Shaping a minibinder for TraB

The starting design is a 77-residue minibinder that lays two helices against a helical surface of the conjugal transfer protein TraB from Streptomyces albidoflavus. The structures and binding outcomes here are all predictions, with no experimental measurement behind them.

Target sequence: MSTDYSSVQRKLRILAKDMDNAAEDLAMMRRRMKADAGYALVTVDDLADANVSDSYVYLTGEVANQLGAAVTRVRDAQSAAEGGASAARAAGRVHRRKYGELHEIRTARTGSRGKTPKPGFFEE

Starting binder: MSDDDDDDDERRLFRRLLRILQKRRSWLQSQLDAFERRREDDGDDGSEDDEDRKDHIEKAYDLIDDRIDELEDFLDD

The binder's first helix runs from Glu10, beside the target's Val52 and Tyr56, to Trp27, resting on the target's Asp25, Leu26 and Met29. The second travels back, from Asp49 against the target's Gly83 and Gly84 to Phe74 against its Tyr56 and Leu59. Each step makes one or two swaps in the best binder so far, the incumbent, and is judged against it.

What does Arg53Tyr do, given that the arginine lies against the target's Met19, Leu26, Ala77 and Ala81? Predicted binding is far weaker, and the variant has no reliable placement. A broad, rigid ring probably cannot follow the path that a slender arginine takes among these side chains.

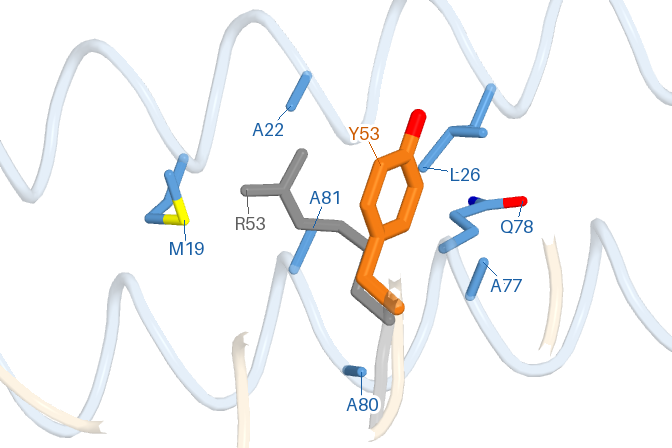
Arg53Tyr laid onto the incumbent's pose, with the old side chain gray, the new one orange, and target residues including Met19, Leu26, Ala77 and Ala81 blue. Here and below, any dashes link polar atoms that lie close in one sampled model; the text counts only contacts that most of the models share.

How about Phe14Glu with Ala60Val, where the phenylalanine meets the target's Tyr56 and Leu59 and the alanine its Ala70? The pair scores far below the incumbent, with no trustworthy pose. A charge in a greasy patch or crowding at a close contact could each be responsible.

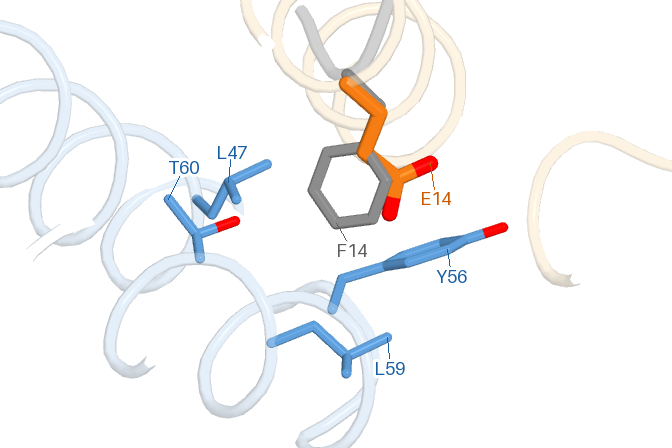
Phe14Glu laid onto the incumbent's pose, with target Leu47, Tyr56, Leu59 and Thr60.

The binder's Leu63 covers the target's Ala69 and Ala70. What follows from Leu63Glu? Predicted binding is reduced, and the binder's position becomes uncertain. The two methyl groups likely prefer leucine's hydrocarbon to a carboxylate.

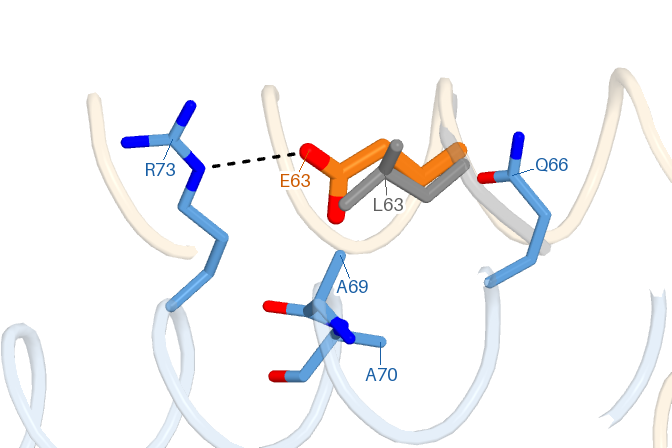
Leu63Glu with target Gln66, Ala69, Ala70 and Arg73.

And His56Tyr, where the histidine sits against the target's Arg73, Asp76 and Ala77? The calculation strongly disfavors it and finds no dependable arrangement. Tyrosine may be too long for the space, though there are no contacts to confirm this.

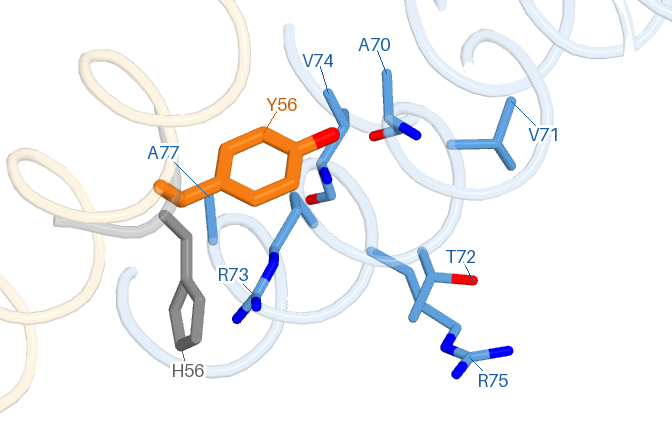
His56Tyr laid onto the incumbent's pose, near target Ala70, Arg73, Val74 and Ala77.

What if Arg53Val, facing the target's Met19, Leu26, Ala77 and Ala81, comes with Phe74Tyr, facing its Tyr56 and Leu59? Predicted binding is much weaker, and no convincing complex forms. Valine may lack arginine's reach, or the added hydroxyl may sit badly; the two effects cannot be separated.

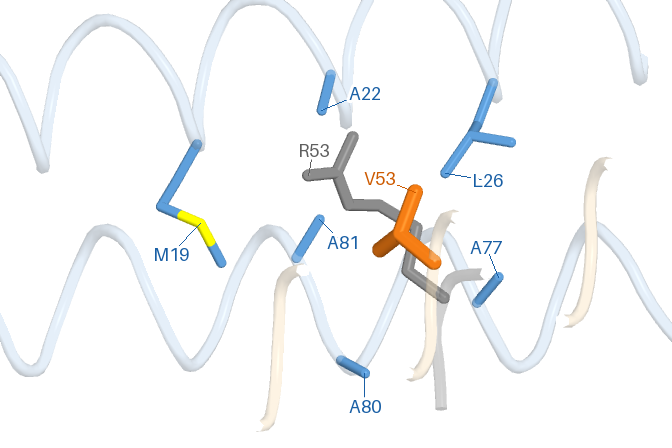
Arg53Val with target Met19, Leu26, Ala77 and Ala81.

The binder's Ile20 leans on the target's Asp36. How does Ile20His fare? It scores far below the incumbent and cannot be placed with confidence. Histidine could in principle hydrogen-bond to aspartate, but isoleucine's shape and nonpolar surface may matter more here.

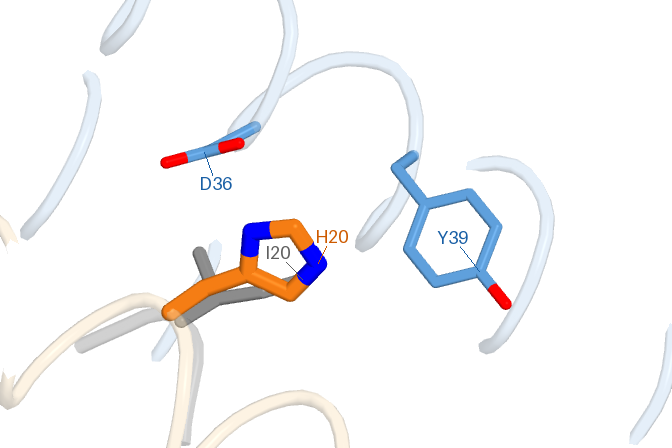
Ile20His with target Asp36 and Tyr39.

The binder's Leu17 touches the target's Tyr39. What comes of Leu17Phe? Predicted binding is stronger, and this variant becomes the incumbent. The ring keeps the target's Tyr39 and also reaches its Ala40, Thr43, Thr60 and Val63, apparently filling a hollow between helices that leucine leaves partly empty. Elsewhere, binder Ile64 gains contact with target Met33, while binder Arg16 stops packing against target Tyr39.

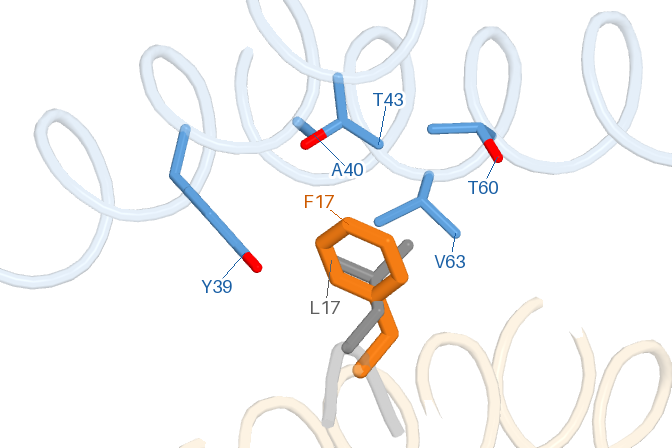
Leu17Phe with target Tyr39, Ala40, Thr43, Thr60 and Val63.

The binder's Glu10 rests on the target's Val52 and Tyr56, and binder Lys59 lies along the like-charged target Arg73. What do Glu10Phe and Lys59Glu do together? Predicted binding is improved, and both are carried forward. The phenylalanine adds target Leu47 to the existing contacts, and the glutamate forms a salt bridge with target Arg73. Binder Phe14 also reaches target Thr60, and binder Arg16 settles back against target Tyr39. Better nonpolar coverage and a repulsion turned into attraction are both plausible causes, but neither is isolated.

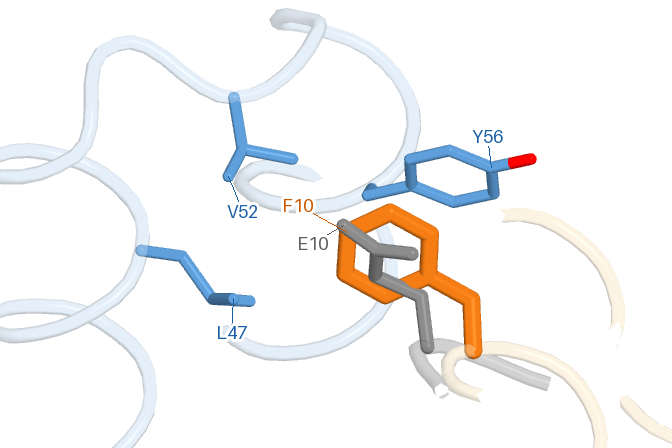
Glu10Phe with target Leu47, Val52 and Tyr56.

How does Arg53Tyr behave in this new incumbent, where the arginine still meets the target's Met19, Leu26, Ala77 and Ala81? It is again heavily disfavored by the calculation, with no reliable pose. The difficulty seems local, since gains elsewhere do not make up for it.

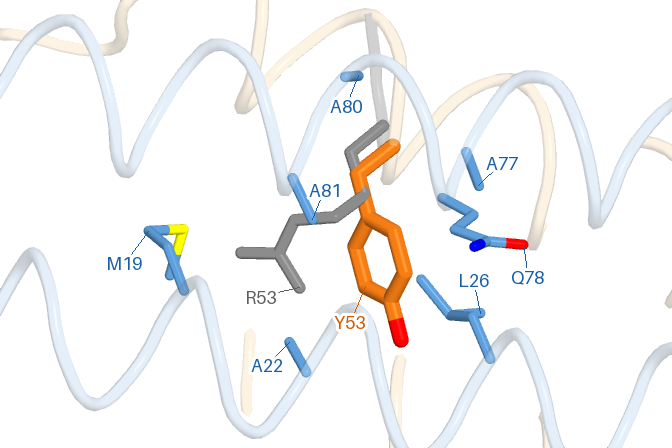
Arg53Tyr laid onto the incumbent's pose, with target Met19, Leu26, Ala77 and Ala81.

The binder's Phe10 covers the target's Leu47, Val52 and Tyr56, and binder Phe74 the target's Tyr56 and Leu59. What about Phe10Asp with Phe74Leu? Predicted binding is weaker. The aspartate retains only target Tyr56 and the leucine only target Leu59. Farther off, binder Asp49 loses target Gly83, and binder Arg24 moves away from target Arg32. Thinner nonpolar packing is the likely cost, though either swap could account for it.

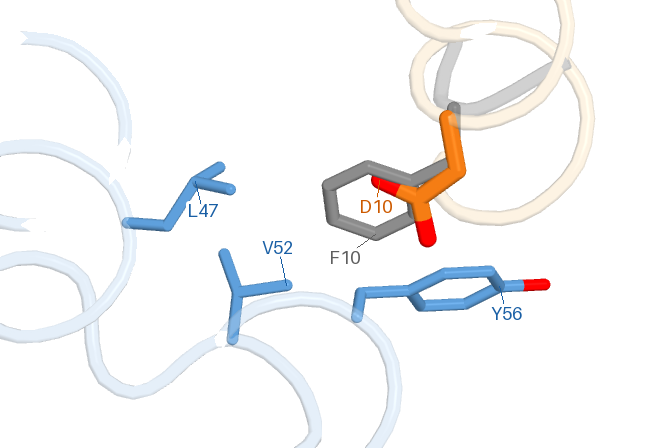
Phe10Asp with target Leu47, Val52 and Tyr56.

The binder's Arg67 lies across the target's Glu62, Val63 and Gln66, forming a salt bridge with the glutamate. Where does Arg67Leu land? It scores far below the incumbent, and its placement is unresolved. The salt bridge is necessarily lost, but the trouble may instead be fitting a branched side chain so near the target helix.

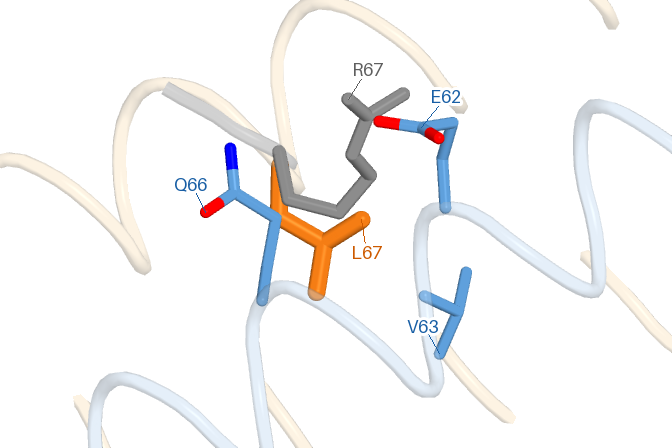
Arg67Leu laid onto the incumbent's pose, with target Glu62, Val63 and Gln66.

What happens with Arg16Phe, when the arginine both rests on and hydrogen-bonds to the target's Tyr39? Predicted binding is essentially unchanged, so the incumbent stays. The ring finds no lasting contact, binder Asp49 loses target Gly83, and binder Arg24 draws away from the like-charged target Arg32. The arginine's hydrogen bond appears to contribute little.

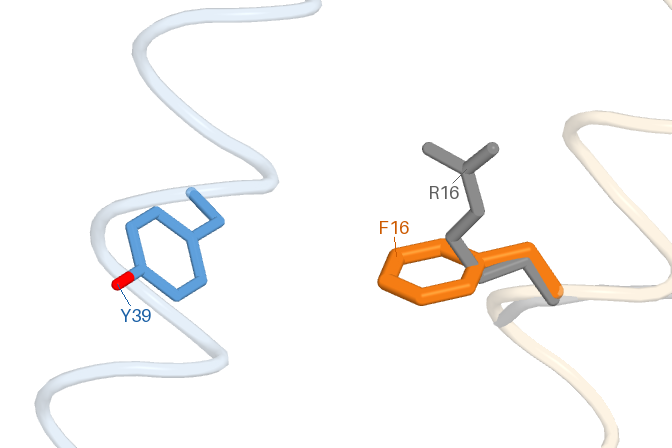
Arg16Phe with target Tyr39.

The binder's Leu63 now touches only the target's Ala69. What is the effect of Leu63Pro? The calculation disfavors it. Proline merely grazes the target's Gln66, so the leucine's packing is gone, and a residue with no backbone amide hydrogen may also disturb the helix.

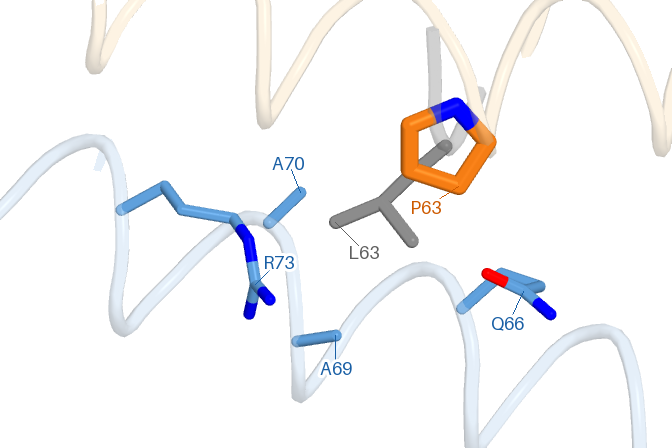
Leu63Pro with target Gln66, Ala69, Ala70 and Arg73.

The binder's Asp49 sits over the target's Gly83 and Gly84 and hydrogen-bonds to the latter's backbone. How does Asp49His compare? It scores above the incumbent and takes its place. Histidine keeps both glycine contacts without the hydrogen bond. A flat, mostly neutral ring may suit this exposed backbone, but the contacts alone do not explain the gain.

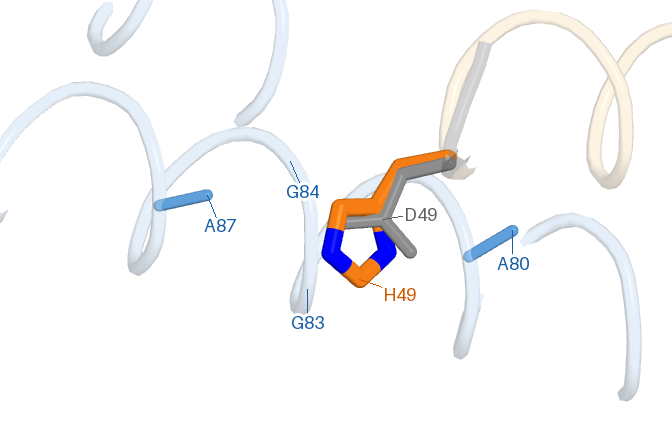
Asp49His with target Ala80, Gly83, Gly84 and Ala87.

What of Arg67Ala, with the arginine still paired with the target's Glu62 and touching its Val63 and Gln66? Predicted binding is stronger, and the swap is kept. Alanine sits against target Gln66 and makes a backbone hydrogen bond with it. Binder Ile64 gains target Leu67, while binder Glu70 comes near the like-charged target Glu62. The salt bridge is evidently dispensable, and a small residue may let the helices settle together where leucine does not.

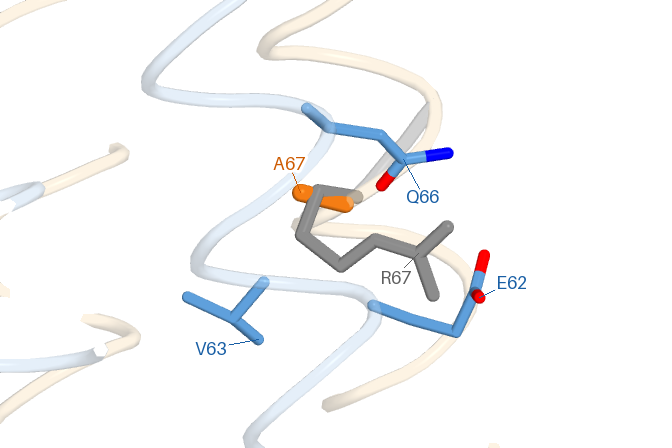
Arg67Ala with target Glu62, Val63 and Gln66.

With the binder's Glu70 now near the target's Glu62, what does Glu70Lys bring? Predicted binding is about the same, and the swap is not adopted. Lysine forms a salt bridge with target Glu62, and binder Asp66 gains a hydrogen bond to target Gln66. Competition from water may leave these polar pairings worth little.

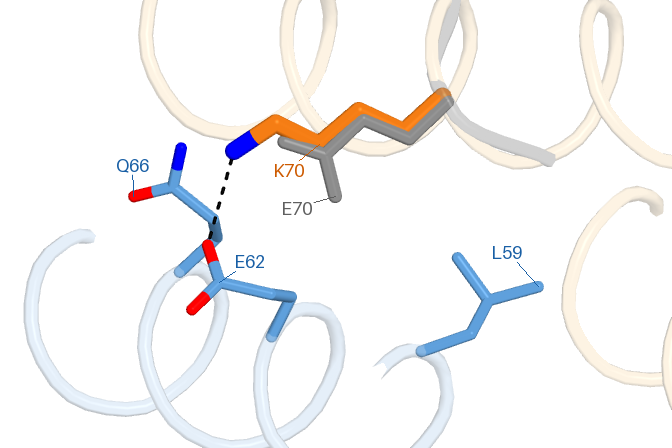
Glu70Lys with target Leu59, Glu62 and Gln66.

How does Arg53Ile do in the arginine's nonpolar surroundings, the target's Met19, Leu26, Ala77 and Ala81? Predicted binding is greatly reduced. Isoleucine touches the target's Met19, Ala80 and Ala81 but misses its Leu26 and Ala77. Binder Trp27 trades target Asp25 and Leu26 for target Arg32, and binder Leu28 meets target Met29. Arginine's length and flexibility seem to matter more than a hydrophobic match.

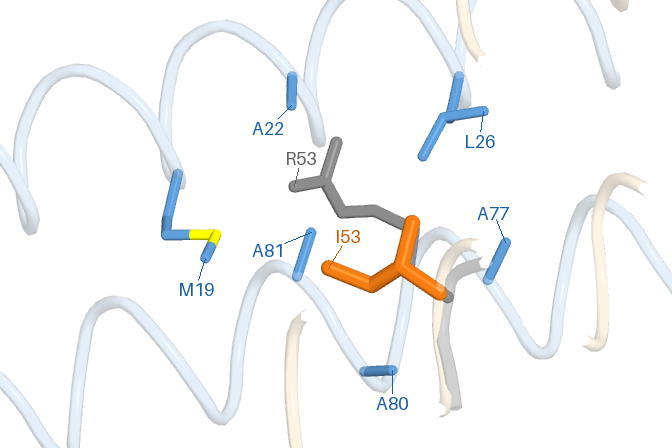
Arg53Ile with target Met19, Leu26, Ala77, Ala80 and Ala81.

The best design overall carries Glu10Phe, Leu17Phe, Asp49His, Lys59Glu and Arg67Ala. Its predicted binding is far stronger than the starting design's, and its interface is modelled with confidence.

Final binder: MSDDDDDDDFRRLFRRFLRILQKRRSWLQSQLDAFERRREDDGDDGSEHDEDRKDHIEEAYDLIDDAIDELEDFLDD

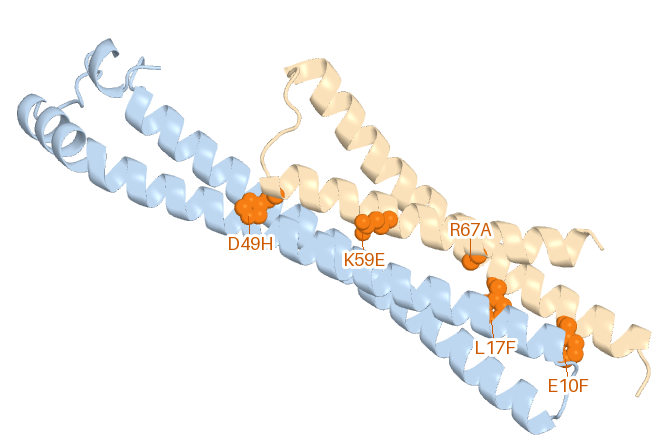
The final complex, with the target pale blue, the binder pale orange and the side chains that differ from the start as orange spheres.

What, then, does TraB want from a binder? On the binder's first helix, the predictions favor aromatic rings over nonpolar ground: Phe17 between the target's Tyr39 and Val63 and, on the evidence of paired swaps only, Phe10 and Phe14 around the target's Tyr56, joined by the binder's Phe74. On the second helix they favor histidine at 49, a long, flexible arginine at 53, leucine at 63 and a small alanine at 67. Binder Glu59 complements the target's Arg73, although its separate contribution is untested.

The predictions argue against tyrosine or a short branched residue at binder position 53, histidine at 20, tyrosine at 56, glutamate or proline at 63, leucine at 67 and, less certainly, acids at 10 and 14. Polar contacts at 16 and 70 make little computed difference. Above all, the predictions favor side chains whose size and shape fit the spaces along the target's helices.